The binder covered a largely helical surface on small, acid-soluble spore protein N from Fictibacillus, where hydrophobic side chains lay among glutamates and glutamines. All the structures and outcomes here were predicted by computation, and none was measured.

Target: MPYHKDKQQAFQAAQQGYEQAIQSSSMLEAGGEEYGSRLKSFNQQKEEALMQIENAMETASEHQRVELDKLKAELLAIESQHPQM

Starting nanobody: QVQLQESGGGLVQPGGSLRLSCAASGSDFSYSILGWYRQTPGNQRELVATIGSNGNAEYADSLKGRFTISRENAENTVYLQMNSLKPEDTAIYYCKYIDLSRPLLIKTYWGQGTQVTVSS

Backbone model:
Amino acid sequence: MPYHKDKQQAFQAAQQGYEQAIQSSSMLEAGGEEYGSRLKSFNQQKEEALMQIENAMETASEHQRVELDKLKAELLAIESQHPQM
Amino acid sequence: QVQLQESGGGLVQPGGSLRLSCAASGSDFSYSILGWYRQTPGNQRELVATIGSNGNAEYADSLKGRFTISRENAENTVYLQMNSLKPEDTAIYYCKYIDLSRPLLIKTYWGQGTQVTVSS
């Protein structure tokens, strides 16, 4: 369950989801037989991170919203480099 | 300016072990993704392992059980323990560092590589 009611827990979950998505994307640089499964994993982690960011936005302070927007922008930029096939 | 120094490569017999190290200067590992990749002549680099800032490790499926990635943030160092080495593990091993401290300015750095040779 990626959703958190506690403001602090929700923001932390969004950051952790963001890191996990970046880690998954970094595994796409290497080709080979595992590329398809890594791309699927990345897309799942990216979608989960975006959900966690949206959840965190519901309780975010103005400062936290600025940070969450940066994380979202970065995920979308990475998505455009690795579009789903 | 980040610099990465790999060490621990060399010649080893099949079945042997090596521990690779990669130390960073100019940055701090506390918010980063670290990894190991390897390459043989004429081929693309292939994933060996990655490790996130929370310690979550991921491995290439073919290497699970033989290789272990770890990190020591106090030393700004990432390690690769390689056990039960086989001739097909012969390659140049590169460390990779992704700096996450500045969103929108994510930077990726590669080491110069260290040669691992497993002689039959």

Residues are numbered sequentially along each chain, without an antibody scheme. Each trial mutated the baseline, the best design so far, and only improvements were carried forward.

## Trial 1: I33→Y + S53→T

The binder's I33, in CDR1, rested against target I22 and Q23, while S53, in CDR2, hydrogen-bonded to target E19. The I33→Y + S53→T variant's predicted grip was far looser than before. No reliable binding pose emerged. Tyrosine may have been too bulky, but either mutation could have been responsible.

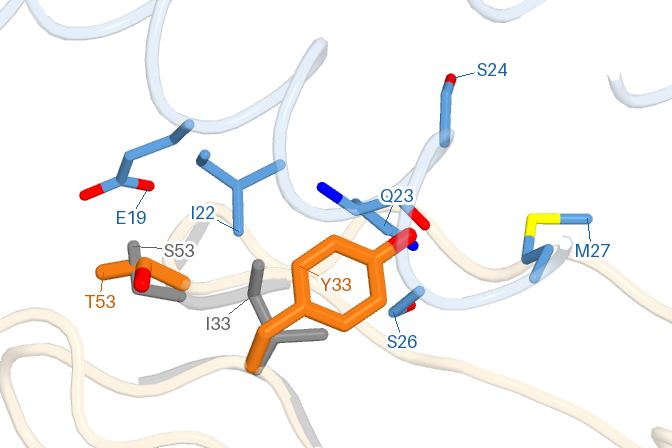
I33→Y + S53→T laid onto the baseline pose, with old side chains gray, new ones orange and target residues, including E19, I22 and Q23, blue. Only one of the repeated predictions is pictured each time, with dashes for its possible hydrogen bonds; only those that persist from model to model count as bonds in the text.

## Trial 2: E58→R

E58 in CDR2 leaned on target M27. What E58→R did to predicted binding was leave it about as it was. Arginine touched the same methionine, suggesting that charge mattered little to this contact.

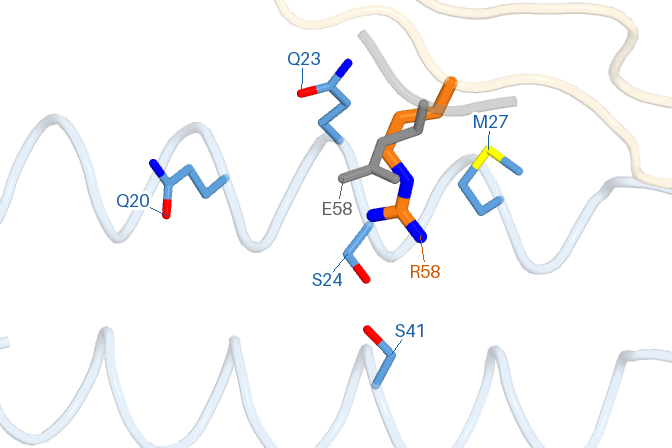
E58→R beside target Q23 and M27.

## Trial 3: P103→R

P103 in CDR3 sat against target L71. P103→R was expected to lower affinity. Arginine found no stable partner, so a compact, nonpolar ring probably suited this spot better than a long, charged chain.

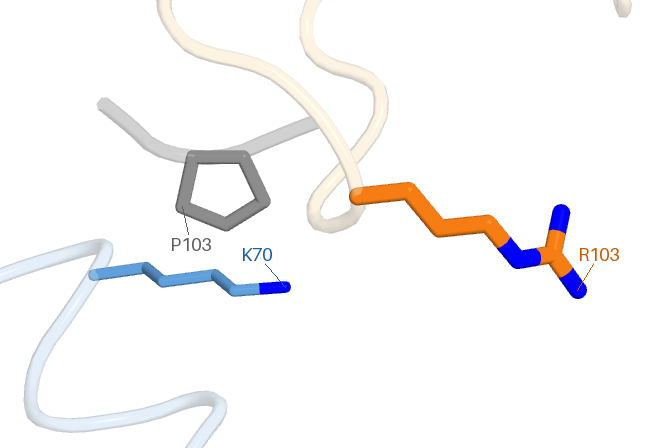
P103→R near target K70, with the old binder laid onto the new pose.

## Trial 4: I98→Y + I106→T

In CDR3, I98 grazed target I22 and S26, and I106 touched target I22 and E74. With I98→Y + I106→T, the modelled grip was hardly tighter or looser. Tyrosine met I22 and hydrogen-bonded to E74, while threonine made no lasting contact. Gain and loss may have cancelled.

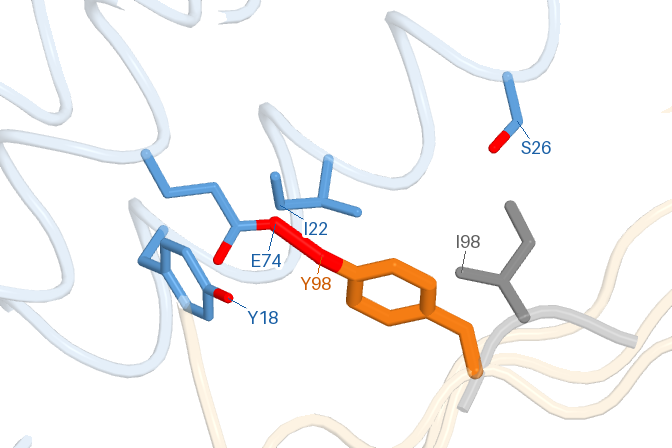
I98→Y among target Y18, I22, S26 and E74.

## Trial 5: G52→T

G52 in CDR2 only brushed target Q23. What G52→T did to predicted binding was strengthen it, and the variant became the baseline. Threonine settled against target E19 and Q23, and binder N56 gained a hydrogen bond to Q23, although binder K96 lost one to the backbone of target S26. The new side chain probably filled space that glycine had left empty.

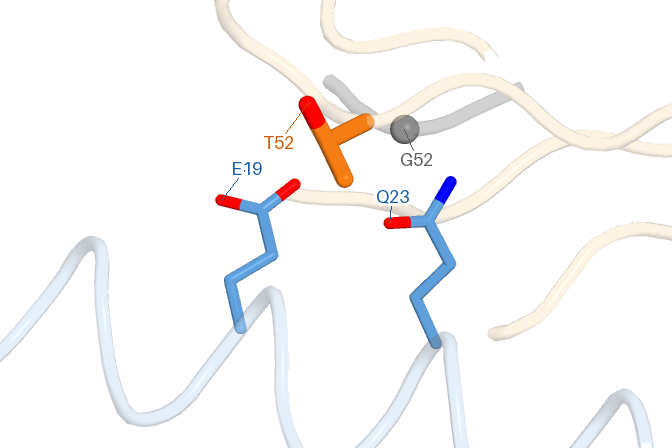
G52→T beside target E19 and Q23.

## Trial 6: I33→V

The binder's I33 now touched target E19, I22 and Q23. I33→V was expected to reduce affinity. Valine, a carbon shorter, kept I22 and Q23 but no longer reached E19, which suggested a less complete fit against the helix.

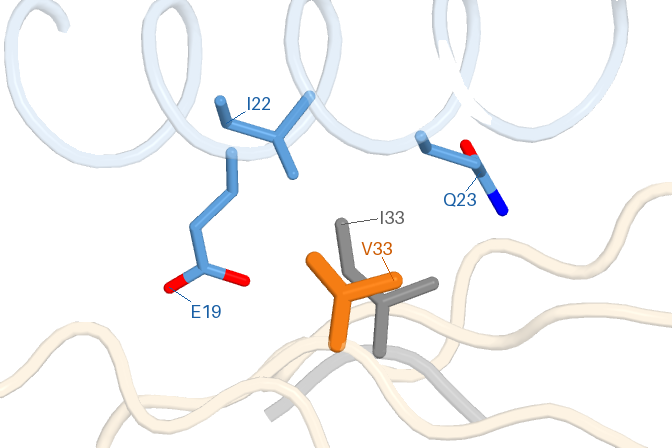
I33→V beside target E19, I22 and Q23.

## Trial 7: T52→N

The binder's T52 lay against target E19 and Q23. The T52→N variant's computed grip was about the same as before. Asparagine kept both contacts and hydrogen-bonded to Q23, but binder N56 lost a bond to that glutamine, perhaps making an even trade.

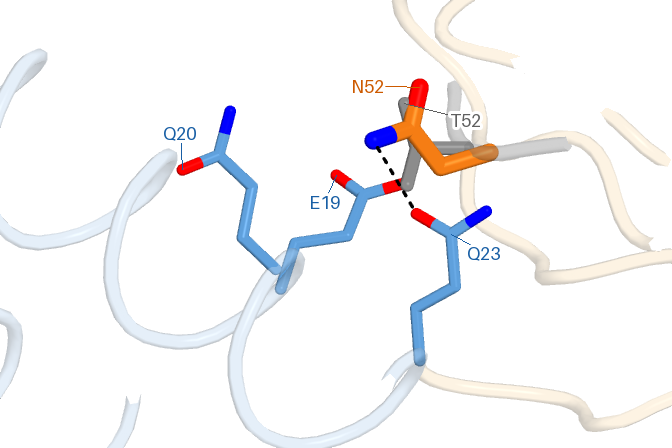
T52→N near target E19, Q20 and Q23.

## Trial 8: S53→H

The binder's S53 hydrogen-bonded to target E19 through both backbone and side chain. The predicted effect of S53→H on binding was to weaken it. Histidine scarcely reached E19, and both bonds disappeared. A small hydroxyl probably fitted beside the carboxylate more easily than a ring.

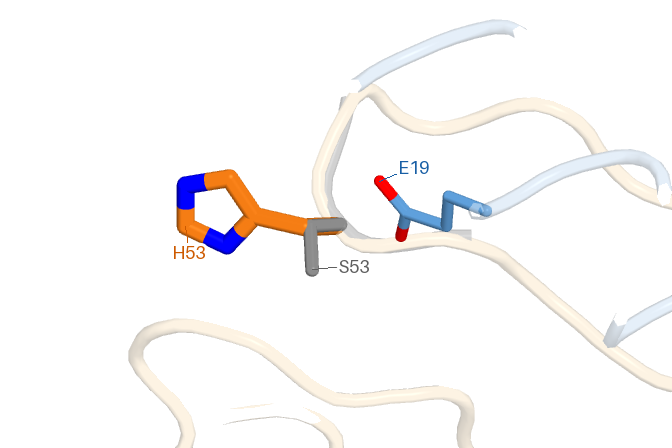
S53→H beside target E19.

## Trial 9: I51→H + L104→T

I51 in CDR2 skimmed target Q23. L104 in CDR3 touched target A73 and E74, with a backbone hydrogen bond to the latter. I51→H + L104→T was expected to lower affinity sharply. Histidine stayed peripheral, while threonine traded leucine's contacts for target K70. Lost CDR3 packing was a plausible cause, though histidine might also have disturbed the nanobody's own fold.

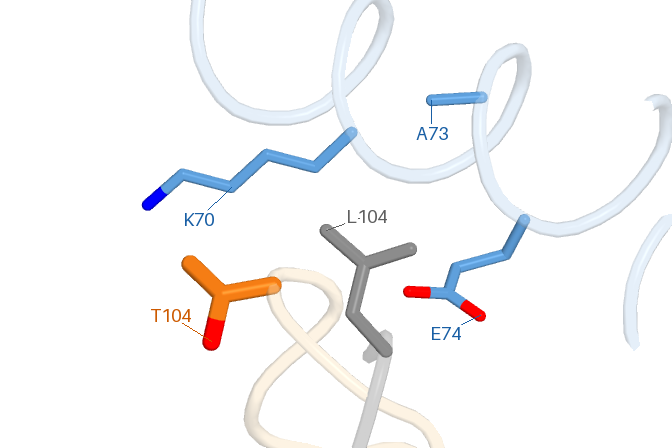
L104→T near target K70, A73 and E74.

## Trial 10: N56→S + P103→Q

N56 in CDR2 made backbone and side-chain hydrogen bonds to target Q23, and P103 in CDR3 rested on target K70 and L71. The N56→S + P103→Q variant's predicted grip was much looser. Serine kept only the backbone bond, glutamine merely grazed K70, and binder L104 lost its bond to target E74. Both loops may have contributed.

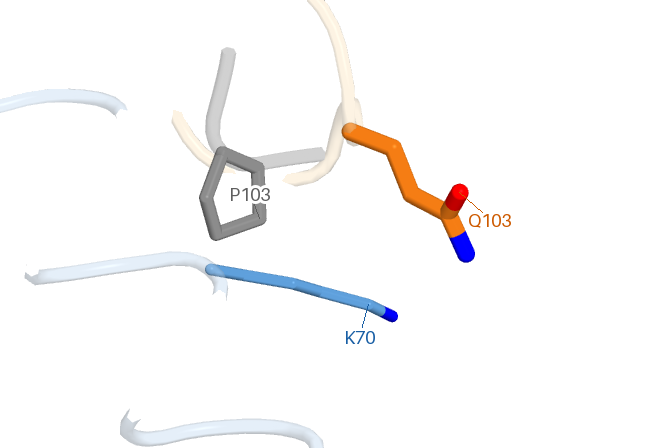
P103→Q near target K70, with the old binder laid onto the new pose.

## Trial 11: I33→R

The binder's I33 nestled among target E19, I22 and Q23. What I33→R did to modelled binding was weaken it severely, leaving no dependable pose. Despite the nearby glutamate, arginine was probably too long and polar for a close fit against I22.

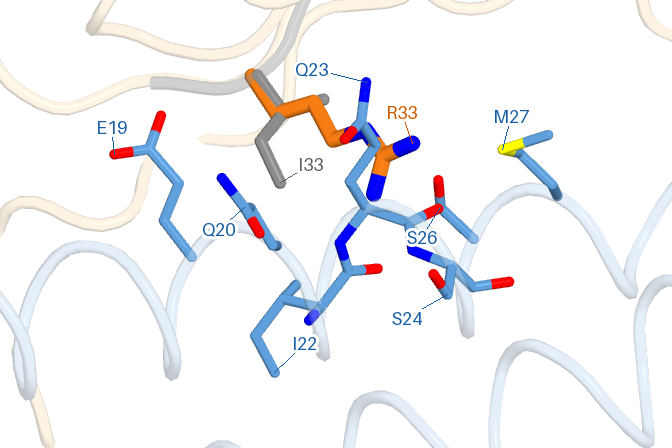
I33→R laid onto the baseline pose near target E19, I22 and Q23.

## Trial 12: Y31→W + I106→L

Y31 in CDR1 touched target E19, and I106 in CDR3 touched target I22 and E74. Y31→W + I106→L was expected to raise affinity, and both mutations joined the baseline.

Tryptophan spread across target Q15, Y18 and L71 and hydrogen-bonded to E19, while leucine kept only E74. In the framework, Y37 moved its hydrogen bond from target S26 to E29. The indole's broad face and NH donor offered a likely explanation, but neither mutation was tested alone.

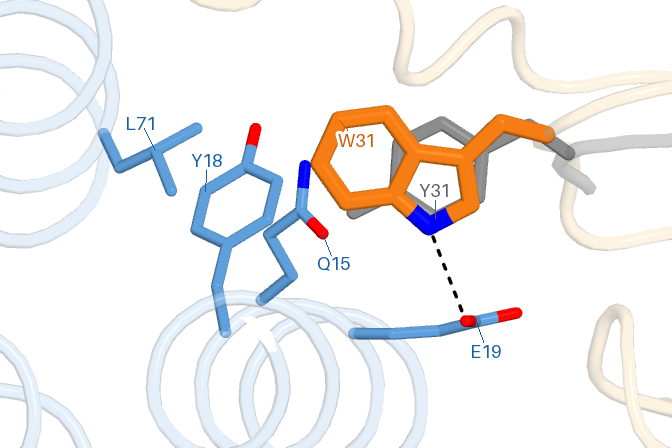
Y31→W among target Q15, Y18, E19 and L71.

## Trial 13: I33→F + L106→P

The binder's I33 contacted target E19, I22 and Q23, and its L106 contacted target E74. With I33→F + L106→P, the computed grip was far looser. Phenylalanine kept I22 and Q23, and proline met target L71 and E74, but the nanobody shifted and its W31 lost target Y18 and the bond to E19. Crowding at 33 or a constrained CDR3 backbone could have displaced it.

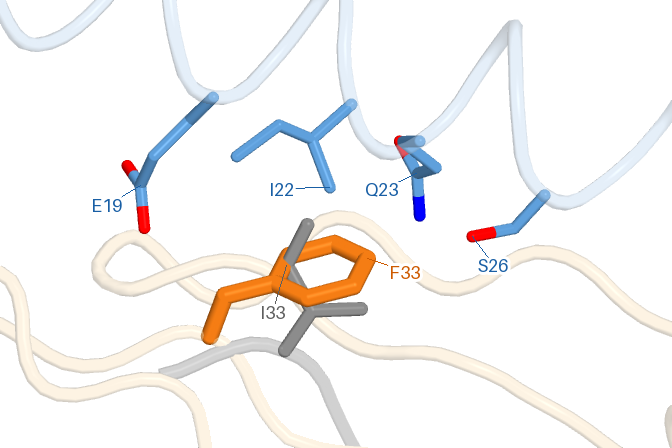
I33→F beside target E19, I22, Q23 and S26.

## Trial 14: S53→P

The binder's S53 still held target E19 through backbone and side-chain hydrogen bonds. What S53→P did to predicted binding was weaken it greatly. Proline touched E19, but it has neither a hydroxyl nor a backbone NH to donate, which likely explained the loss.

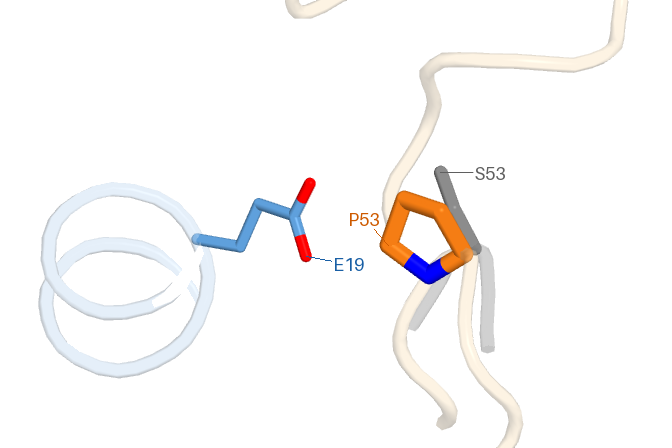
S53→P beside target E19.

## Trial 15: I51→T

The binder's I51 made only glancing contact with target Q23. I51→T was expected to leave affinity essentially intact. Threonine was equally marginal, suggesting that this side chain did little directly at the interface.

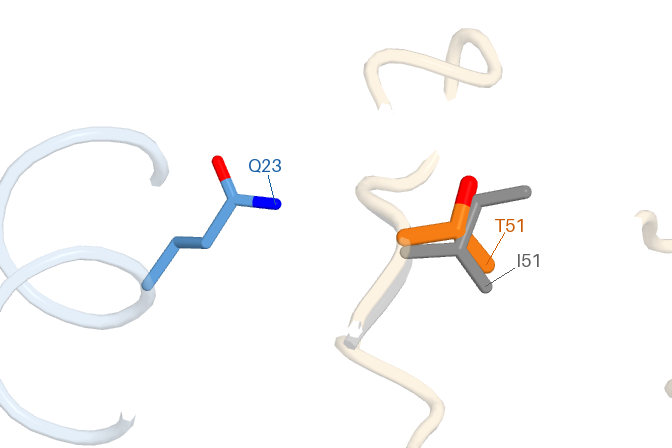
I51→T near target Q23.

## Trial 16: W31→F + T52→I

The binder's W31 covered target Q15, Y18 and L71 and bonded to E19, while its T52 touched target E19 and Q23. The W31→F + T52→I variant's modelled grip was much looser. Phenylalanine touched Q15, Y18 and E19 but lost L71 and the hydrogen bond. Isoleucine kept threonine's partners and added target Q20. Each mutation removed a polar group near E19, and either may have hurt.

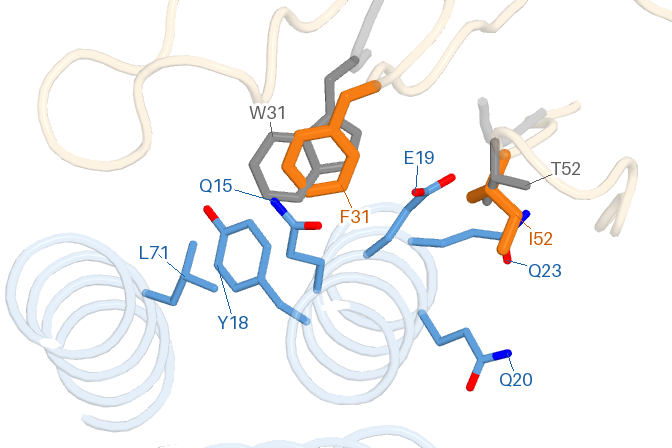
W31→F + T52→I among target Q15, Y18, E19, Q23 and L71.

## Trial 17: L106→M

L106 in CDR3 leaned on target E74. The predicted effect of L106→M was to leave binding much as it was. Methionine also reached target I22 and I78, while binder L104 lost target A73. The contacts did not clearly explain why the extra reach brought no gain.

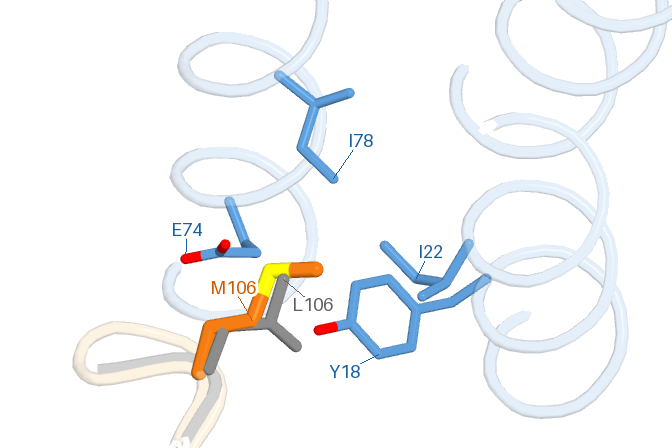
L106→M among target Y18, I22, E74 and I78.

## Trial 18: W31→L + T52→D

The binder's W31 spanned target Q15, Y18, E19 and L71, and its T52 met target E19 and Q23. W31→L + T52→D was expected to lower affinity steeply. Leucine held no consistent contact, and aspartate put a negative charge beside E19. Lost aromatic packing and charge repulsion were both plausible causes.

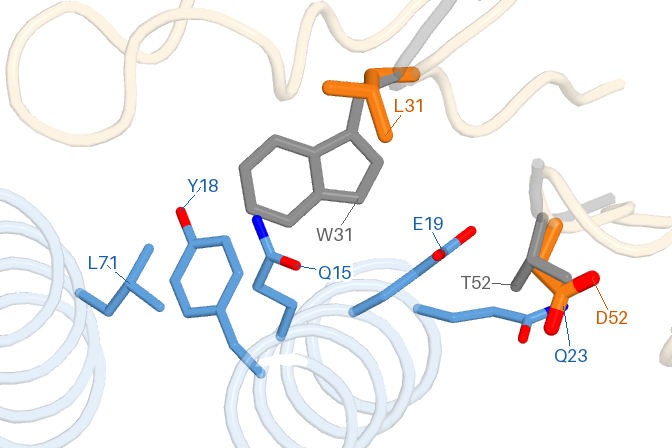
W31→L + T52→D among target Q15, Y18, E19, Q23 and L71.

## What this target wants

The best design came from trial 12 and carried Y31→W + G52→T + I106→L. Its predicted binding was far better than the starting nanobody's, with moderate confidence in the modelled interface.

Final nanobody: QVQLQESGGGLVQPGGSLRLSCAASGSDFSWSILGWYRQTPGNQRELVATITSNGNAEYADSLKGRFTISRENAENTVYLQMNSLKPEDTAIYYCKYIDLSRPLLLKTYWGQGTQVTVSS

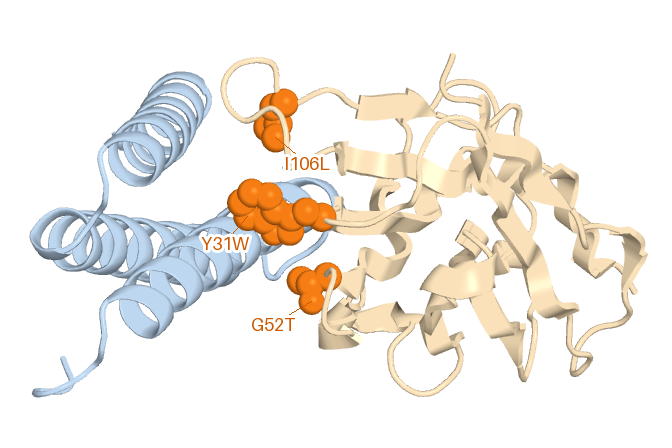
The final complex, with the target pale blue, the binder pale orange and side chains that differ from the start as orange spheres.

The predictions favored a close fit around target E19, I22 and Q23. On the binder, that meant isoleucine at 33, a modest polar residue such as threonine or asparagine at 52, and serine at 53 to donate hydrogen bonds to E19, with T50 and N56 bonding to Q23. Tryptophan at 31, favored together with leucine at 106, extended the contact to target Y18 and L71.

In CDR3, the favored design kept P103 and L104 against the target stretch from K70 to A73, while K96 joined framework Y37 in holding target E29. The binder had some latitude, tolerating threonine at 51, arginine at 58 and methionine at 106.

The predictions argued against valine or arginine at 33, histidine or proline at 53, and arginine at 103. Aromatic rings at 33, phenylalanine or leucine at 31, and isoleucine or aspartate at 52 also appeared in much poorer variants, though only alongside other mutations, so those warnings are less certain.